Client: An arginine projects from a helix of my target, the UPF0237 protein A2W80_04365 from bacteria, with acidic residues nearby. The binder facing it is a nanobody, numbered sequentially along its chain.

Target: MNNNKEQVVITVLGANKPGILAGITRTIADSNVNVEDVSQKIMQDLFALMMMTDFSSANCSFEDFQSRMQAMGDQLQVKVFIQHEDVFRYQHRL

Starting binder: QVQLQESGGGLVQPGGSLRLSCAASGTDISSHTLGWYRQAPGKERELVASIDSDGRTNYAESVEGRFTISRDNVKNTLYLQMNSLKPEDTAMYYCRDYRTNSWGQGTQVTVSS

Backbone model:
């Protein structure tokens, strides 16, 4: 168990263009969320990004963070997927 | 139950102005990320403007400088001030509350000479 850490995974997919990383990381920083690891891959015209972040010091709720990131994704015309650690810790399906 | 109701659409000449309103009920929107989208016939729905809990705004390039998104937390209402309207702005306009994943039913804006 992670007593002092609250991990959130961010995945971004879309057509590669300037400003994607800047917009995503600006939103993360404004939410006071720490980036722990970044994996970026560009394959021809595809942009793919996966980030591990520490949400424990965030200045907003997780639901608000999701909202901010979805709006930024729509502005950048990329898909943003956000998973809280509870999701990959409890991999249950009904 | 969360409901969003748009109003203020209509027919206007090029260069004219309209102000759209989105009244929310069943939720307090004061800290929510909200947006205005539009969809013209045969086209995909696109983001026009958004405003977050801290008041930061973002605009589609096609409307920047002409449209202004704002929120009145006392009236629980989201606004879109549309100036210098062009025929290309003709579309059904929808408000969205990202926090509740709610959409309004839309209000039609038609810009024609």
């Amino acid at each position: 168990m992670n007593n002092n850490k609250e991990q959130v995974v961010i995945t971004v997919l879309g057509a590669n263009k300037p400003g994607i990383l800047a917009g995503i990381t600006r939103t993360i920083a404004d939410s006071n969320v720490n980036v722990e690891d970044v994996s970026q891959k560009i394959m021809q015209d595809l942009f793919a990004l996966m980030m591990m972040t520490d949400f424990s010091s965030a200045n907003c709720s997780f639901e608000d963070f999701q909202s901010r990131m979805q709006a930024m994704g729509d502005q950048l015309q990329v898909k943003v997927f956000i998973q809280h650690e509870d999701v990959f810790r409890y991999q249950h399906r009904l | 139950q969360v409901q969003l109701q748009e109003s203020g659409g209509g027919l206007v000449q090029p260069g004219g102005s309209l102000r759209l309103s989105c009244a929310a009920s069943g939720t307090d929107i004061s800290s929510h990320t909200l947006g205005w989208y539009r969809q013209a016939p045969g086209k995909e729905r696109e983001l026009v403007a958004s405003i977050d809990s801290d008041g930061r705004t973002n605009y589609a390039e096609s409307v920047e400088g002409r449209f202004t998104i704002s929120r009145d937390n006392v009236k629980n209402t989201l606004y879109l001030q549309m100036n210098s309207l062009k025929p290309e702005d003709t579309a059904m306009y929808y408000c969205r509350d990202y926090r509740t994943n709610s959409w309004g039913q839309g209000t039609q804006v038609t810009v024609s000479s």

Consultant: That arginine is target R68, in a mostly helical site. Every structure and effect here is a computed prediction about the interface, with nothing measured.

Client: Binder Y98, in CDR3, rests against target S67, Q70 and A71. Would you expect Y98->T to destabilise the complex?

Consultant: Yes, it is likely destabilised. No reliable pose emerges, perhaps because threonine is too short to cover the helix as the ring does.

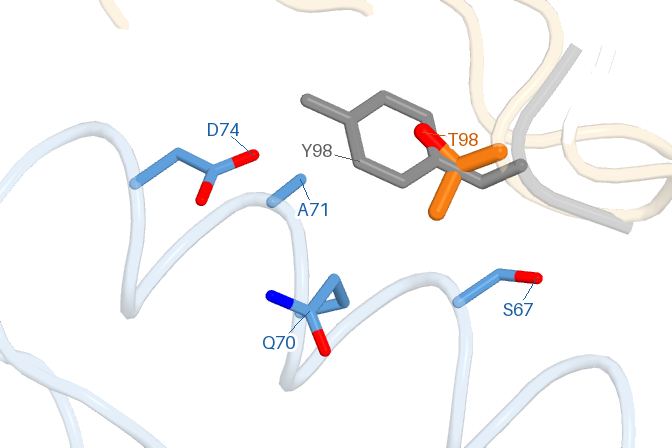
Y98->T near target S67, Q70, A71 and D74, with the old side chain gray, the new one orange and target residues blue. Here and below, any dashes link polar atoms that lie close in one sampled model; the discussion ignores those that don't recur across predictions.

Client: Binder R96, also in CDR3, forms a salt bridge with target D74. Does the R96->Q variant bind less or more avidly than the starting design?

Consultant: Less avidly, by prediction, and its placement is uncertain. Glutamine can hydrogen bond, but it has no charge to pair with the aspartate.

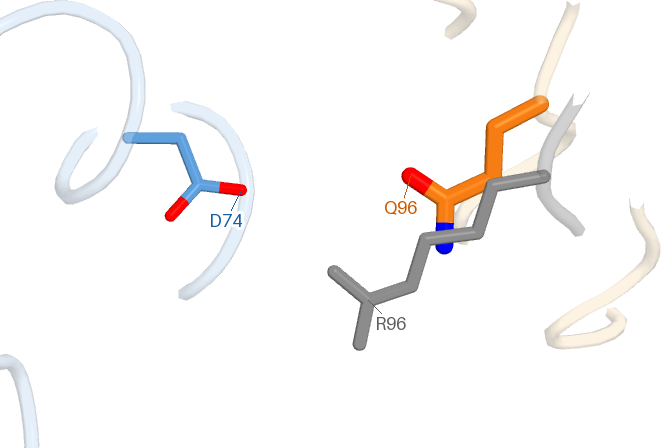
R96->Q near target D74.

Client: Predict the outcome for complex formation when that same partner of D74 undergoes R96->T.

Consultant: Formation is predicted to be disfavoured, again without a dependable pose. Both replacements are shorter and neutral, which suggests D74 needs a long, positive partner.

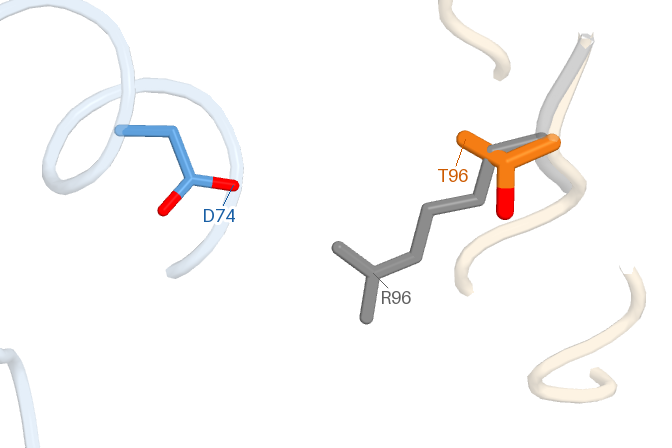
R96->T near target D74.

Client: Back to the binder's ring over S67, Q70 and A71. True or false: Y98->Q changes binding very little.

Consultant: False; predicted binding deteriorates, and the binder finds no clear position. Glutamine reaches further than threonine, so the missing feature may be the broad, flat surface.

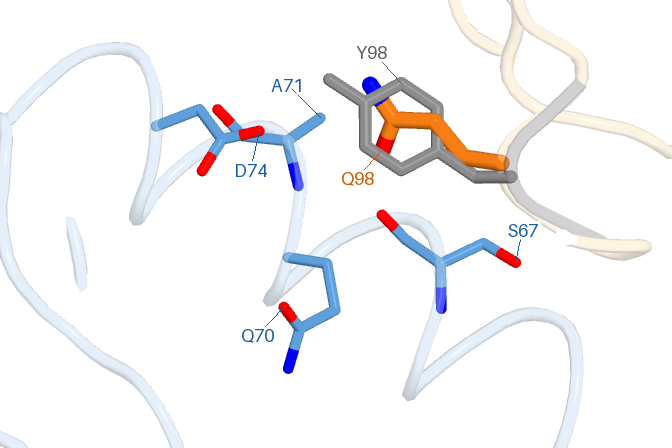
Y98->Q, laid onto the earlier pose, near target S67, Q70, A71 and D74.

Client: Binder T33, in CDR1, sits against target S67. Tell me what T33->N does to affinity.

Consultant: It lowers predicted affinity, leaving the pose unresolved. The slightly larger amide may fit poorly so near the helix. The starting design remains the current lead.

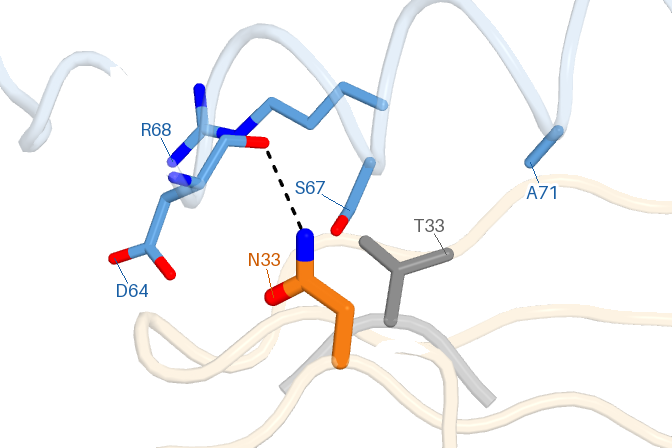
T33->N near target D64, S67, R68 and A71.

Client: Binder R56, in CDR2, leans on target D30 and forms a salt bridge with it, while lying close to the like charge of R68. Would you expect R56->Y to destabilise the complex?

Consultant: No, it is likely stabilised, and this design becomes the current lead. Y56 hydrogen bonds to D30 and packs against both D30 and R68. Elsewhere, binder L47 gains contact with target A71, and binder D52 moves against target D64 despite their matching charges. Binder S53 and D54 lose their bonds to R68, and binder R99 its salt bridge to D64. The ring probably suits this spot because it serves both the acid and the arginine without repelling either.

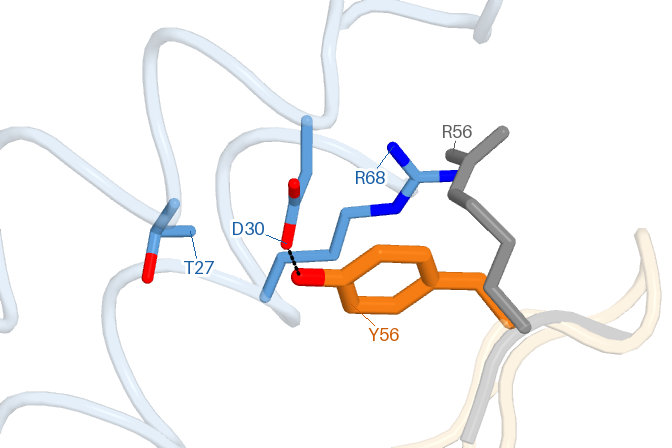
R56->Y near target T27, D30 and R68, with the old binder laid onto the new pose.

Client: With binder Y56 now spanning D30 and R68, does the Y56->P variant bind less or more avidly than the current lead?

Consultant: Far less avidly, the predictions say, with no trustworthy pose. Proline lacks the reach and the hydroxyl, and it may also distort the loop.

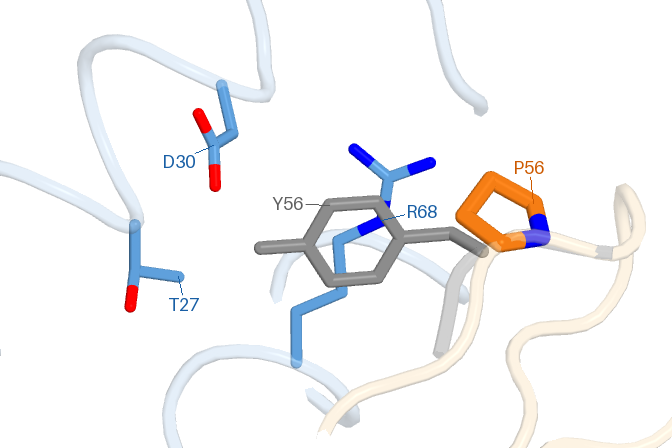
Y56->P, laid onto the earlier pose, near target T27, D30 and R68.

Client: Binder Y59, in CDR2, only grazes target Q75. Predict the outcome of Y59->N on complex formation.

Consultant: Formation is predicted to be disfavoured. Asparagine brushes Q75 just as lightly, so the contacts do not explain the loss.

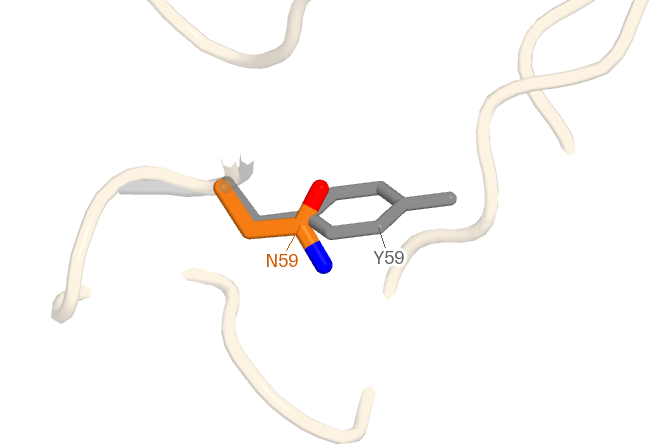
Y59->N on the binder, with no target residue near enough to draw.

Client: True or false: Y56->V, replacing the binder's ring against D30 and R68, changes binding very little.

Consultant: False; predicted binding deteriorates sharply, and no convincing arrangement appears. A small hydrophobic group presumably cannot span the two residues, and it offers D30 no hydrogen bond.

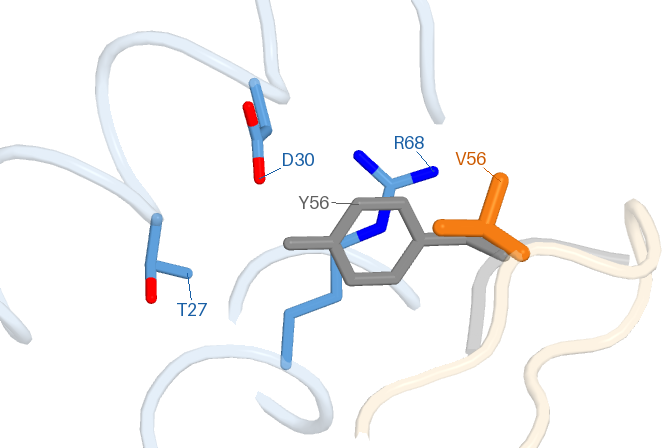
Y56->V, laid onto the earlier pose, near target T27, D30 and R68.

Client: Binder D52, in CDR2, forms a salt bridge with target R68 while pressing against the similarly charged D64. Tell me what D52->H does to affinity.

Consultant: It greatly lowers predicted affinity, and the pose becomes unreliable. Losing the charge pairing with R68 and adding a bulky ring probably outweigh any relief of repulsion from D64.

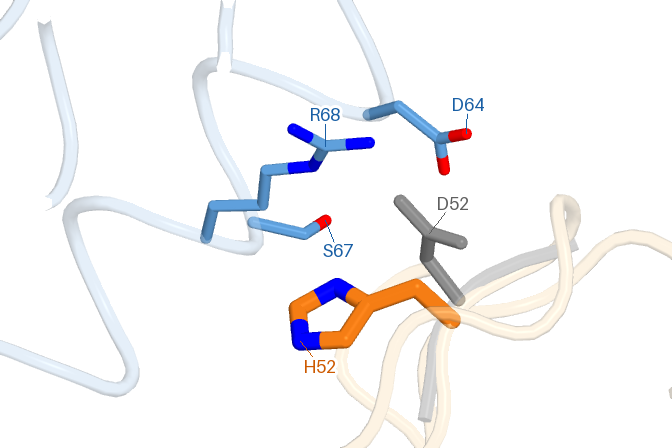
D52->H near target D64, S67 and R68.

Client: Binder S50, in CDR2, makes only faint contact with target A71. Would you expect S50->Y to destabilise the complex?

Consultant: Yes, it is likely destabilised by a wide margin, with no settled pose. A light contact need not mean spare room, and tyrosine may collide with the helix.

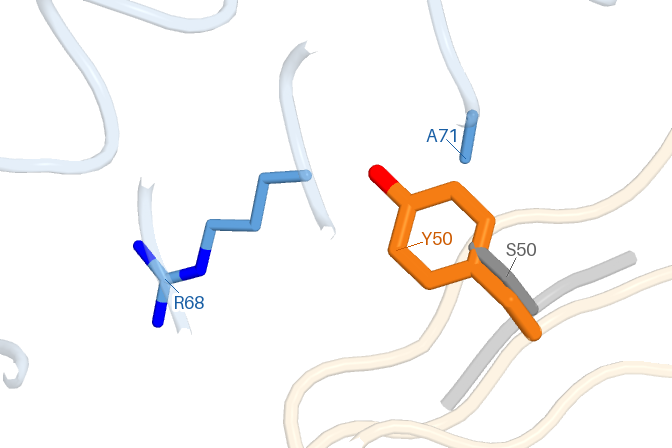
S50->Y near target R68 and A71.

Client: In the current lead, binder Y98 still lies on S67, Q70 and A71. Does Y98->T bind less or more avidly in this background?

Consultant: It is modelled to bind far less avidly, once more without a credible pose. The gain at binder position 56 apparently cannot make up for losing this ring.

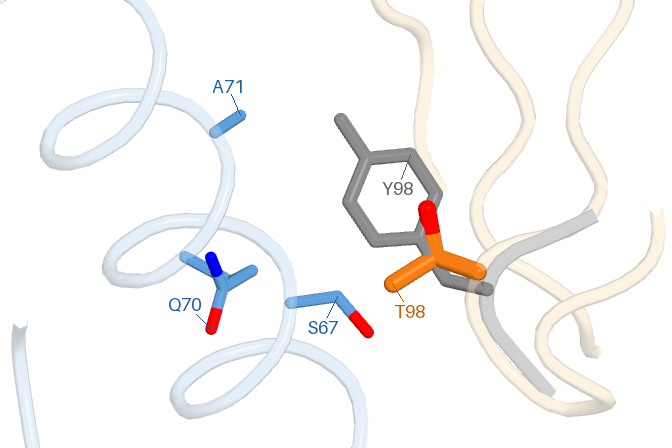
Y98->T near target S67, Q70 and A71.

Client: Binder T33 now hydrogen bonds to target D64 as well as touching S67. Predict the outcome of T33->L on complex formation.

Consultant: Formation is predicted to be strongly disfavoured, and the binder cannot be placed with confidence. Leucine, like asparagine, is larger than threonine, so crowding is a plausible cause.

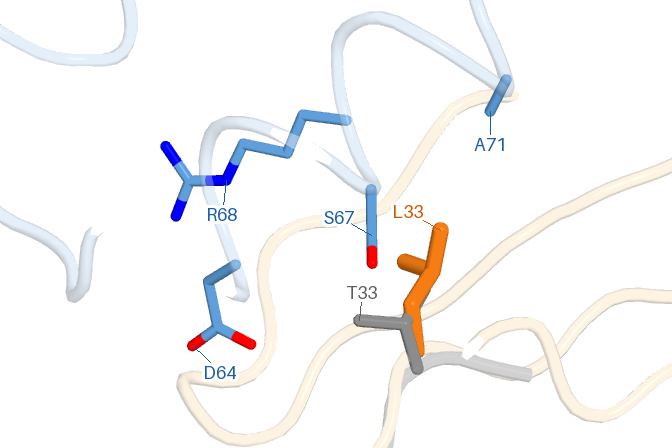
T33->L near target D64, S67, R68 and A71.

Client: Binder N58, in CDR2, hydrogen bonds to target Q75. True or false: N58->L changes binding very little.

Consultant: False; predicted binding improves, making this the current lead, with Y56 retained. L58 nestles against target A71 and M72, and the backbone of binder Y59 picks up a hydrogen bond to Q75. Leucine likely suits that hydrophobic pair better than an amide does, while Q75 still has a polar partner.

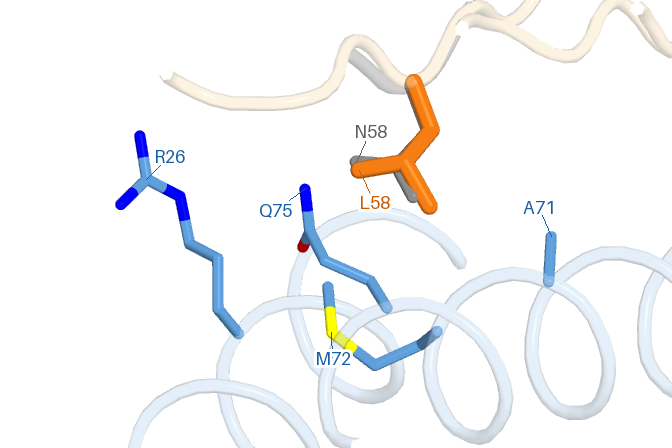
N58->L near target R26, A71, M72 and Q75.

Client: With L58 in place, binder Y56 still bonds to D30 and lies against R68. Tell me what the reversion Y56->R does to affinity.

Consultant: It lowers predicted affinity. The salt bridge to D30 returns, and so does the like charge beside R68. Binder D54 regains its bridge to R68, D52 comes away from D64, and L47 shifts from target A71 to Q75. Extra salt bridges do not seem to compensate for the repulsion and the lost ring.

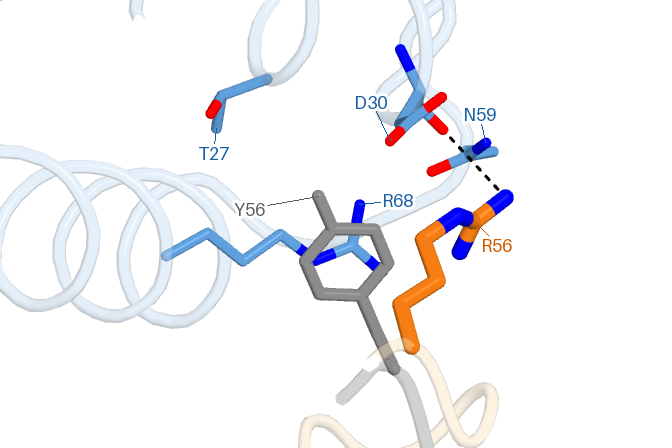
Y56->R near target T27, D30, N59 and R68.

Client: Binder Y59 holds target Q75 through its backbone. Would you expect Y59->W to destabilise the complex?

Consultant: Yes, it is likely destabilised. Tryptophan keeps the same backbone hydrogen bond, so the contacts give no reason. Tyrosine might support the nanobody's own structure, but that is conjecture.

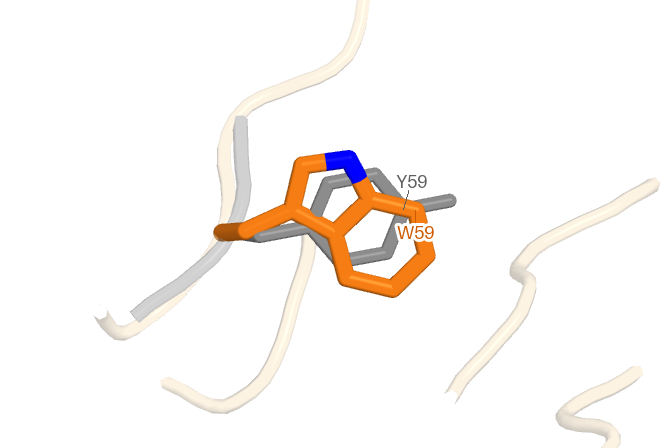
Y59->W on the binder, with no target residue near enough to draw.

Client: Binder T33 now hydrogen bonds to both D64 and S67, and sits against the latter. Does the T33->A variant bind less or more avidly than the current lead?

Consultant: More avidly, by prediction, so A33 joins Y56 and L58 in the current lead. Alanine hardly reaches either target residue. However, the backbone of binder S53 gains a hydrogen bond to D64, L58 extends its packing to Q75, and R99 forms a salt bridge with target E63, while Y98 loses contact with A71. Given how asparagine and leucine fare, a smaller side chain probably lets the surrounding loops settle better.

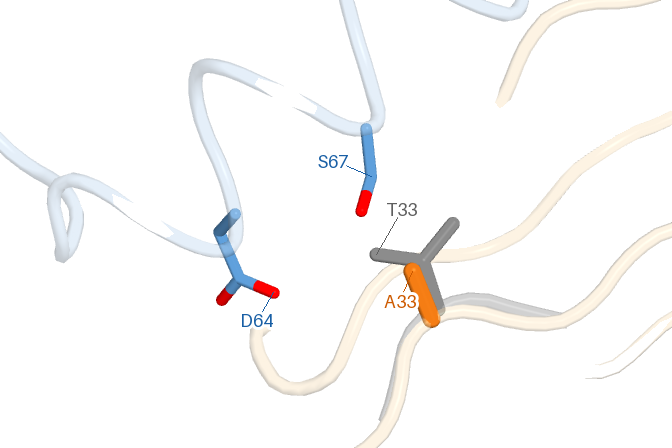
T33->A near target D64 and S67.

Client: Binder D52 still bridges to R68 while touching the acidic D64. Predict the outcome of D52->N on complex formation.

Consultant: Formation is predicted to be disfavoured. N52 hydrogen bonds to the backbone of D64 and packs against D64 and R68, and binder D54 takes up a salt bridge with R68. Meanwhile, S53 loses its backbone bond to D64, and L58 its contact with Q75. Asparagine is about the size of aspartate, so the negative charge itself seems valuable here.

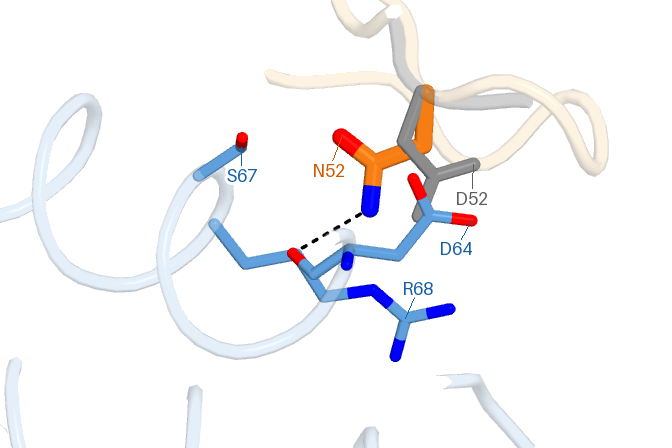
D52->N near target D64, S67 and R68.

Client: True or false: Y56->D, replacing the binder's ring between D30 and R68, changes binding very little.

Consultant: False; predicted binding deteriorates severely, with no believable pose. Aspartate could attract R68, but it is short and would probably be repelled by D30.

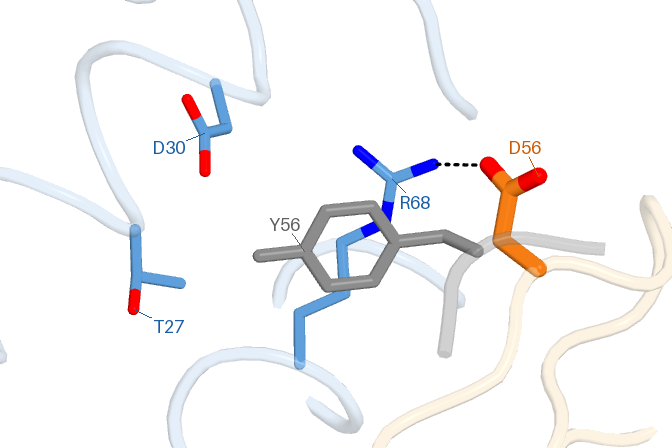
Y56->D near target T27, D30 and R68.

Client: Which design is best overall?

Consultant: The one carrying the mutations T33->A, R56->Y and N58->L. It is predicted to bind far better than the starting design, with a confidently modelled interface.

Final binder: QVQLQESGGGLVQPGGSLRLSCAASGTDISSHALGWYRQAPGKERELVASIDSDGYTLYAESVEGRFTISRDNVKNTLYLQMNSLKPEDTAMYYCRDYRTNSWGQGTQVTVSS

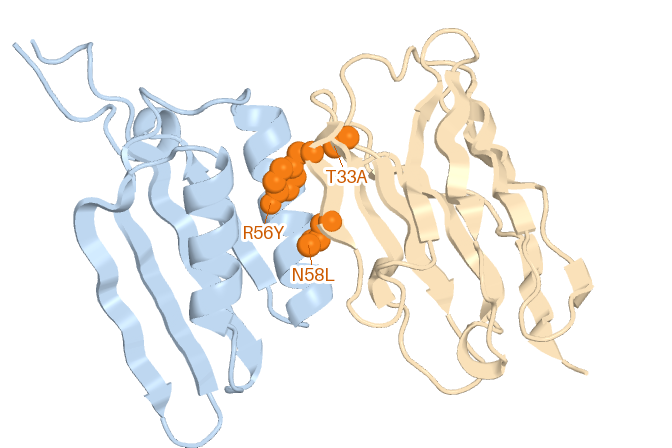
The whole final complex, with the target pale blue, the binder pale orange and side chains that differ from the start as orange spheres.

Client: What does this target want from a binder?

Consultant: Around target R68, the predictions favour an aspartate at binder position 52 to pair with the charge, and a tyrosine at 56 to lie against the arginine and hydrogen bond to D30. They favour leucine at 58 over the hydrophobic A71 and M72, arginine at 96 opposite D74, and tyrosine at 98 across S67 and Q70. Small residues do best at 33 and 50, and tyrosine is preferred at 59 for reasons the contacts leave open. Binder Y37, L47, S53 and R99 also meet the target, at D74, A71, D64 and E63 respectively, though no mutation tests them.

The predictions argue against bulk at 33 or 50, removing the charge at 52 or 96, giving up the ring at 98, and placing a short or charged side chain at 56. They also caution against keeping every polar contact, since the favoured mutations at 33, 56 and 58 each surrender a hydrogen bond or salt bridge for what appears to be a better overall fit.